# Antibody substitutions against SpoVG

The target is the putative septation protein SpoVG: MKITDVRVRKLTEEGKMKCIVSITFDNLFVVHDIKVIEGHNGLFIAMPSRKVGEGNFRDIAHPINAEMRQVLEDAVLQAYHEALVQWEVAAE

The starting antibody Fv, numbered sequentially along each chain, is: VH: QVQLVQSGAEVKKPGASVKVSCKASGYTFTNYIMHWVRQAPGQGLEWMGYIFAQLDIEKYNEKFRGKATMTSDTSASTAYMELSSLRSDDTAVYYCARLNLTSYSLDYWGQGTTVTVSS VL: DIVMTQSPSTLSASVGDRVTITCKASQDFGNSKAWYQQKPGKAPKLLISDISNLQSGVPSRFSGSGSGTEFTLTISSLQPDDFATYFCQQASLLRITFGQGTKLEIK

The predicted pose of the binder on its target:
């Protein structure tokens, strides 16, 4: 299963949510609403989730091991920084 | 693992130019943003700018625009910084440093390149 | 422009002392705040990222805290290896600003 496209759908500057990303696998399957979040230990990705019960959330899609999570995180963060660098330079 | 190795010390006369190199190893060079930092003798750290080799995009601290030129050679995993029209107040140690993309801290530093400009 | 002010500029202390170095930013840009240690003739070394996140291999006597425009580096029990110059840092997007530095000297 290969990541074949990563698209930044929304780029925000203020607040802890930095962007919203869509990932396409094998040119066949897309996962929407992956977010880049500023946490206490730096930026990380949050998988799309839905509210289940009182204050609880369950991921709709997620990596099942650390290796796949790292692959997703690296790809999403790379796309985010490409967008951020272009935005920062354009704002000059 | 991750290593940044800079070119050796340079002694230059006023009006000359110098090009400092920073060779990266132990990571994918094009996936990270390289910063340059200056430290004049007995002084603090001063941010000069960055280069993102993947996009061939650089941003300068305005103080160094026209003085510094940042480039890279992706095939050699090497970043460069050229200083032009050297003056005695360009005497400093120049560091390359890699930006950590989750914390925006400079997690790995080159050993520094001392540039001495004397008349 | 962002101004980062460290206090004190020079700090004299003895082995075993608890020391605190403060960094005050003219504007807060979030959690991208760090501390570096530099010994003479050496490159700076990252100690703490994201205000309080201790880097691997850095002794647990180092800690960071803060909120808003002010953040601190604390050394709980000073050791001989800790006499060095310390710099704070904040990032605004990808632009880096350093504090002026604090020289920690043996009393």

All structures and binding outcomes here are computational predictions, and none comes from an assay.

## VH F52Y

What does adding a hydroxyl in CDR-H2 with VH F52Y do?

The mutant ranks about level with the starting design, which remains the parent. Both rings rest against target E82 and V85. Tyrosine adds a hydrogen bond to target Q78, but VH Q54 loses its own, so the two changes may cancel.

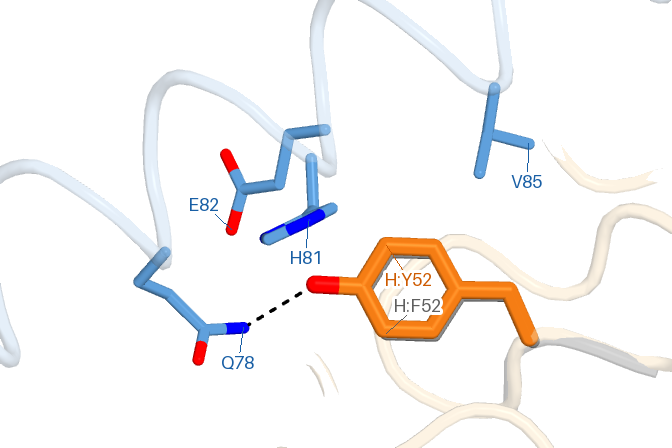
VH F52Y is shown with the old side chain gray, the new one orange, and target Q78, H81, E82 and V85 blue. Only one of the repeated predictions is pictured each time, with dashes for its possible hydrogen bonds; the discussion ignores those that don't recur across predictions.

## VH L101Y

How does an aromatic ring in CDR-H3, VH L101Y, affect the design?

Computed binding drops sharply, and the parent keeps leucine. VH L101 lies against target H81 and hydrogen-bonds to it through the backbone. The mutant has no reliably predicted pose, so crowding by the larger ring is only a possible explanation.

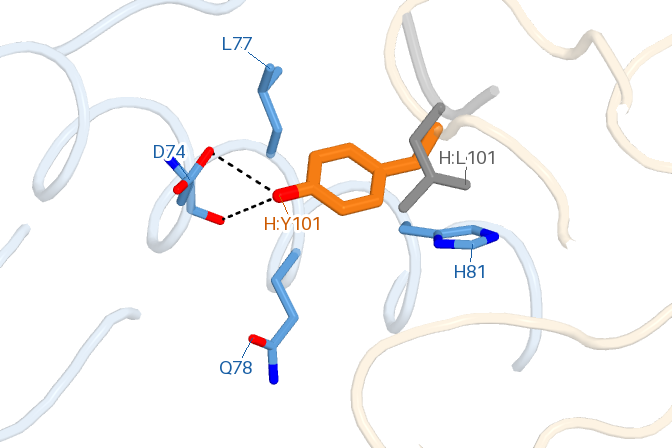
VH L101Y is shown with target D74, L77, Q78 and H81.

## VL L94R

What follows when VL L94R puts a positive charge in CDR-L3?

This mutant ranks far worse and is set aside. Leucine touches target L84 and V85, while its backbone hydrogen-bonds to target E88. A long, charged side chain probably suits this nonpolar patch poorly, though the mutant's placement is too uncertain to confirm it.

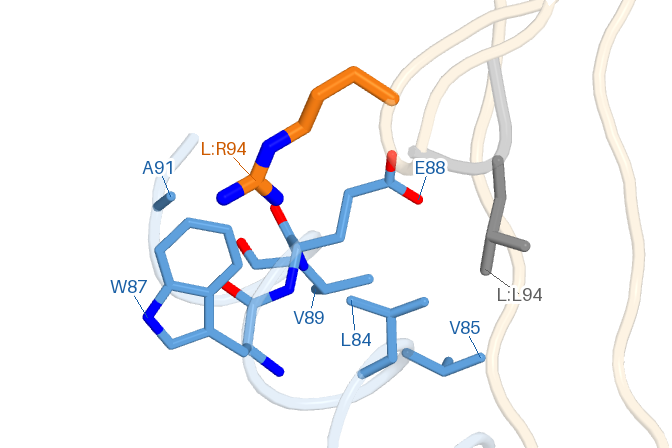
VL L94R is laid onto the parent's pose beside target L84, V85, W87 and E88.

## VL L93G

What is the effect of removing a side chain with VL L93G?

The ranking is much worse, so leucine stays. In this parent it leans on target W87, and the glycine mutant yields no dependable pose. Losing that contact or loosening the loop may be costly in this sequence context.

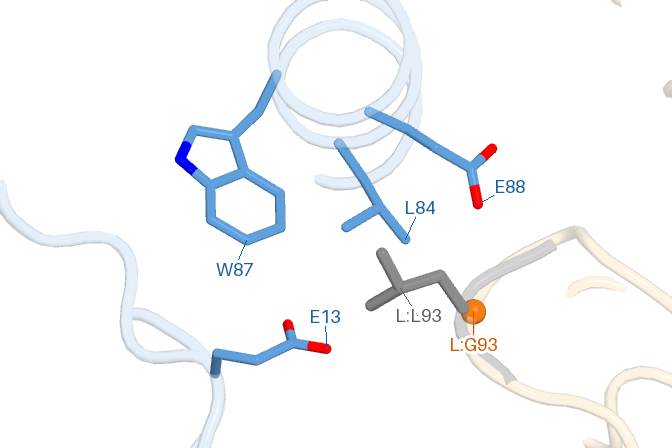
VL L93G is overlaid on the parent's pose with target E13, L84, W87 and E88.

## VH Q54R

How does VH Q54R, in CDR-H2, compare with the parent?

Computed binding goes up, and this mutant becomes the parent. Glutamine hydrogen-bonds to target Q78 and touches target E82. Arginine lies against both and forms a salt bridge with E82. Pairing a positive charge with this helical glutamate is the likely source of the gain.

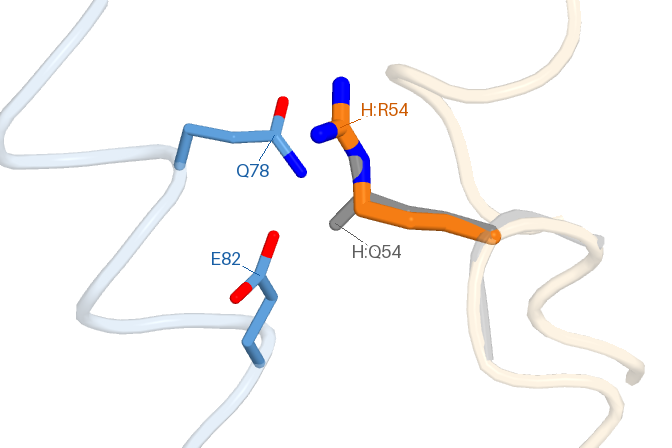
VH Q54R appears beside target Q78 and E82.

## VH R54F

What happens when the same position turns aromatic through VH R54F?

The mutant ranks far worse, and arginine is retained. Phenylalanine cannot form the salt bridge to target E82 and would bring a nonpolar ring to a polar site. This explanation is an inference, since the mutant cannot be placed with confidence.

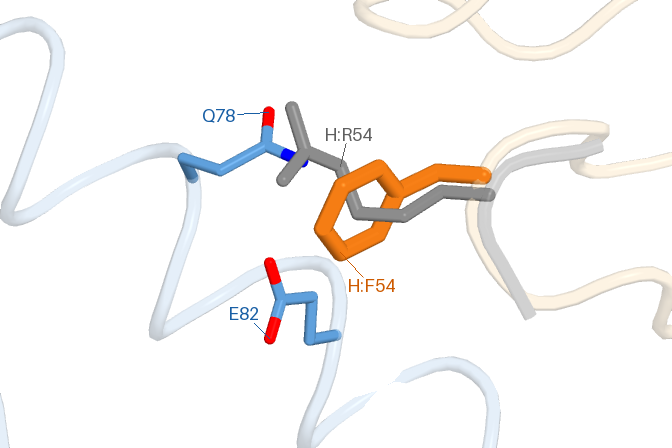
VH R54F is drawn with target Q78 and E82.

## VL N53R

Does VL N53R, in CDR-L2, move the ranking?

It stays about the same, and the parent is unchanged. Asparagine only grazes target N41, whereas arginine rests on it and hydrogen-bonds to its backbone. Meanwhile, target Q78 gains a hydrogen bond from the VH N31 backbone and loses its packing with VH R54. The closer contact with the target loop brings no clear net benefit.

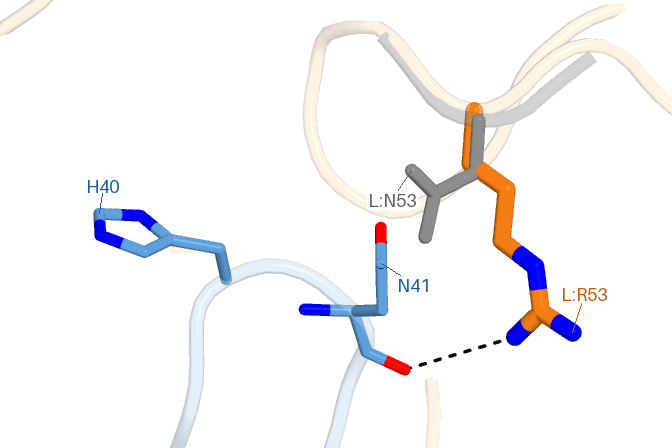
VL N53R is shown near target H40 and N41.

## VH Y104H

How does a smaller ring in CDR-H3, VH Y104H, fare?

It ranks better, making VH Q54R + VH Y104H the parent. Tyrosine packs against target L43 and H81 and hydrogen-bonds to H81, while histidine keeps only the hydrogen bond. VH T102 also loses its packing against target L43.

Elsewhere, VH K59 gains a hydrogen bond to the backbone of target E88, and VL L94 packs against E88. The smaller ring may let the antibody settle more closely along the helix.

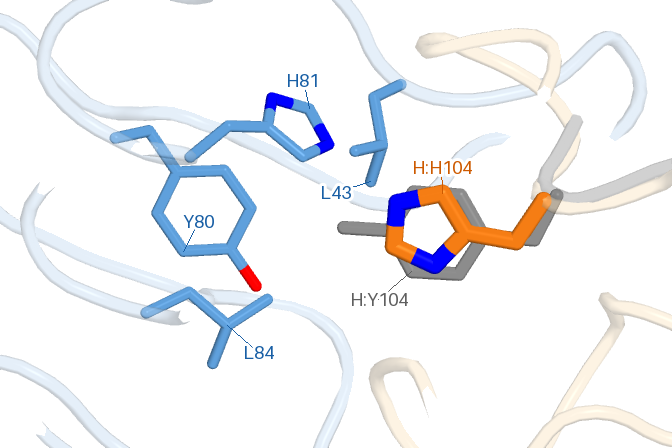
VH Y104H is shown among target L43, Y80, H81 and L84.

## VL L94Y

What does exchanging leucine for tyrosine in VL L94Y do?

Computed binding goes down steeply, so the substitution is dropped. Tyrosine keeps leucine's contacts with target L84, V85 and E88 and adds hydrogen bonds to target H81. Neighboring VL residues gain contacts too.

However, VH H104 loses its hydrogen bond to target H81, VH T102 its backbone bond to target L43, and VH R54 its packing against target E82. The bulky ring seems to make its contacts at the expense of more valuable ones.

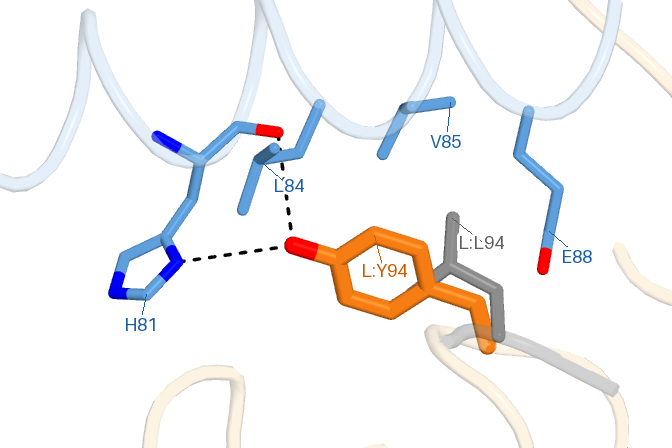
VL L94Y is shown with target H81, L84, V85 and E88, with the parent laid onto the mutant's pose.

## VH K59Q

Where does VH K59Q, which removes a CDR-H2 charge, rank?

It falls far below the parent, which keeps lysine. Lysine forms a salt bridge with target E92, touches target E88 and hydrogen-bonds to its backbone. Glutamine instead rests on target V89, which VH I57 no longer contacts, and VL N53 loses its hold on target N41. This acidic end of the target probably favors a positive partner.

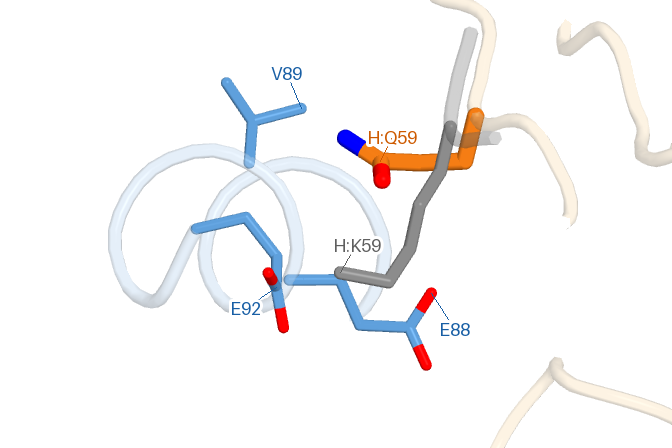
VH K59Q appears with target E88, V89 and E92.

## VH E58A

What about removing the adjacent negative charge with VH E58A?

Computed binding is essentially unchanged, and the parent stands. Glutamate and alanine both only brush target V89, which may explain the indifference. VH L55 gains contact with target V85 without evident effect.

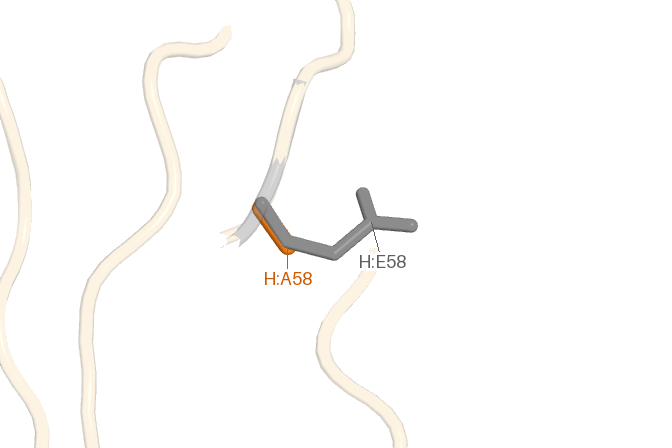
VH E58A is shown with no target residue close enough to draw.

## VH I33L

Does moving a side-chain branch in CDR-H1 with VH I33L matter?

The mutant ranks about the same and is not carried forward. Isoleucine touches target H81 and V85, while leucine reaches only V85. Either aliphatic shape appears adequate here.

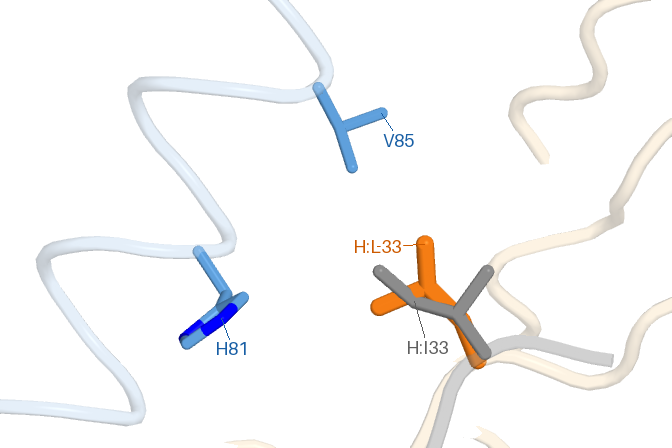
VH I33L is drawn beside target H81 and V85.

## VH R54Y

How does a hydroxyl-bearing ring perform in VH R54Y?

It ranks worse, so arginine stays. Tyrosine still lies against target E82 but lacks arginine's salt bridge to it and the hydrogen bond to target Q78. VH N31 also loses contact with Q78. Together with the glutamine and phenylalanine results, this suggests that positive charge is what the position rewards.

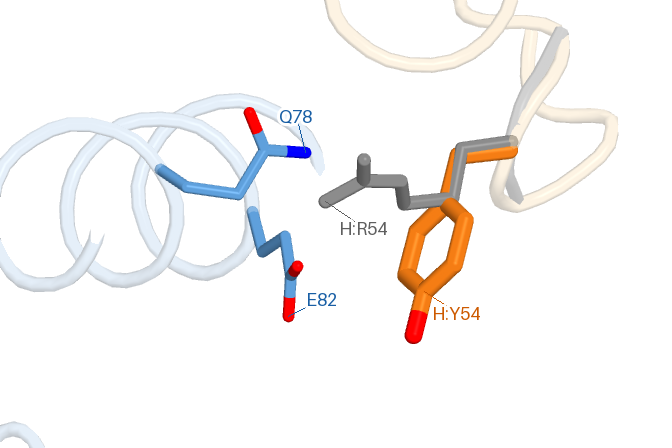
VH R54Y is shown next to target Q78 and E82.

## VL I51T

What does the more polar VL I51T do in CDR-L2?

The ranking holds about steady, and the parent is kept. Neither residue makes lasting contact with the target. VL N31 gains a hydrogen bond to the backbone of target H40, and VL L93 meets target E88, but these additions seem to matter little.

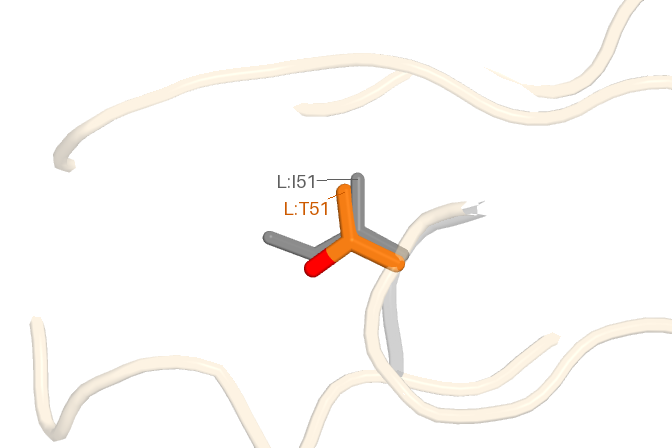
VL I51T appears with no target residue near enough to include.

## VH Y50S

What results from replacing a CDR-H2 ring with serine in VH Y50S?

Computed binding goes down by a wide margin, and tyrosine is retained. Tyrosine covers target V85 and hydrogen-bonds to target E88, whereas serine makes no stable contact.

The pose shifts, breaking the contacts of VH I57 with target V85, VH K59 with the target E88 backbone, and VH R65 with target E92. A new hydrogen bond from VL S92 to target E88 does not compensate. Tyrosine's reach probably helps position the whole antibody.

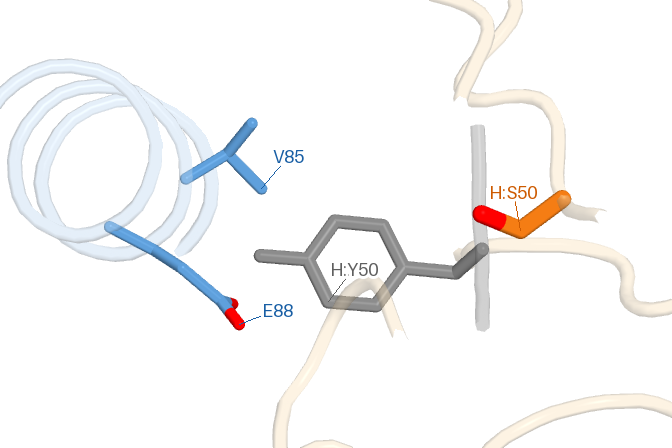
VH Y50S is shown with target V85 and E88.

## VL S92R

How does the design respond to VL S92R in CDR-L3?

It ranks better, and the parent becomes VH Q54R + VH Y104H + VL S92R. Serine has only marginal contact with target E88. Arginine reaches target E13, in a loop, and forms a salt bridge that plausibly adds an anchor outside the helix.

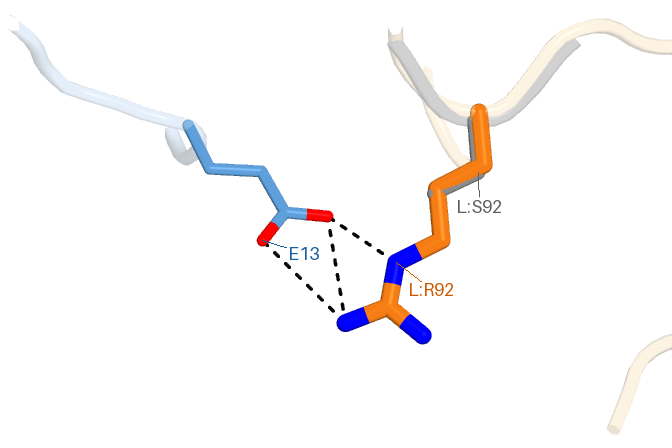
VL S92R is drawn with target E13.

## VL L93G

What does VL L93G do when made in the current parent?

This time computed binding stays about level, and leucine is kept. Here leucine lies against target E13 and L84, while glycine only skims target L84 and E88. VL R95 gains a salt bridge to target E13 and contact with target E88. VH I33 meets target V85, and VL D50 leaves target N41.

The new contacts may offset the missing side chain. Three substitutions separate this parent from the one in which glycine ranks far worse, so none alone can be credited with the tolerance.

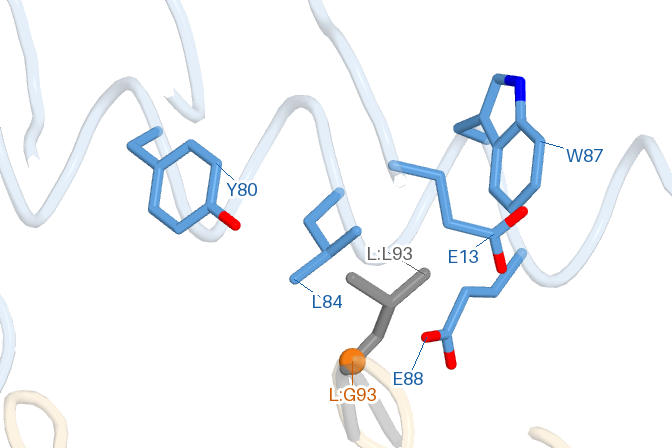
VL L93G is shown among target E13, Y80, L84, W87 and E88.

## VL L94V

Where does the shorter side chain of VL L94V place the mutant?

It roughly ties with the parent and is not adopted. Leucine sits against target L84, V85 and E88, which valine scarcely reaches. Small adjustments may compensate: VH F52 replaces VH I33 against target H81, VH T102 meets target L43, and VL L93 meets target W87, although VL D50 leaves target N41. Given the arginine and tyrosine results, modest size and nonpolar character seem to matter most.

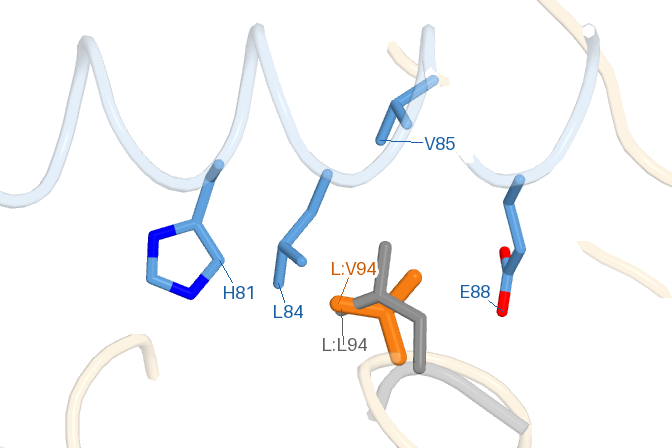
VL L94V appears with target H81, L84, V85 and E88.

## VH Q54R + VH Y104H + VL S92R

The best design carries these three substitutions, ranks far better than the start and has a confidently predicted interface.

Its sequence is: VH: QVQLVQSGAEVKKPGASVKVSCKASGYTFTNYIMHWVRQAPGQGLEWMGYIFARLDIEKYNEKFRGKATMTSDTSASTAYMELSSLRSDDTAVYYCARLNLTSHSLDYWGQGTTVTVSS VL: DIVMTQSPSTLSASVGDRVTITCKASQDFGNSKAWYQQKPGKAPKLLISDISNLQSGVPSRFSGSGSGTEFTLTISSLQPDDFATYFCQQARLLRITFGQGTKLEIK

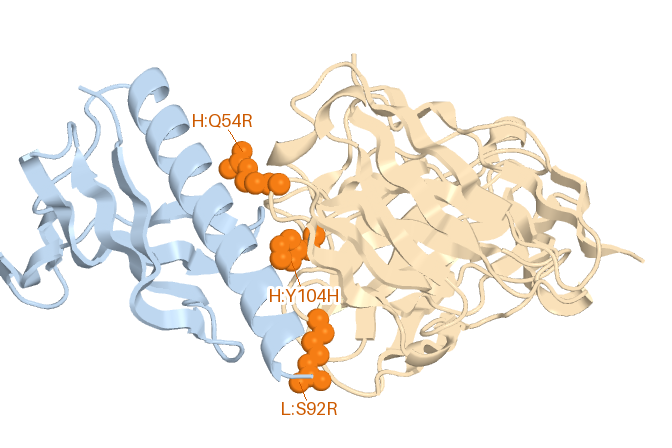
The whole final complex shows the target in pale blue and the antibody in pale orange, with VH R54, VH H104 and VL R92 as orange spheres.

## What SpoVG wants from a binder

The predictions favor long, positive side chains opposite the target's glutamates: VH R54 at E82, VH K59 and R65 at E92, and VL R92 at E13. Arginine at VL 53, facing the neutral target N41, brings no clear gain.

Along the target helix, they favor tyrosine at VH 50 to reach target V85 and E88, and leucine or valine at VL 94 beside target L84 and V85. At target H81, leucine is preferred over tyrosine at VH 101, as is histidine at VH 104. Nearby, the VH T102 backbone pairs with that of target L43.

The predictions disfavor aromatic rings at VH 54, loss of the charge at VH 59, serine at VH 50, and bulky or charged residues at VL 94, even when they add hydrogen bonds. Leucine is the safer choice at VL 93, where tolerance of glycine depends on the rest of the sequence.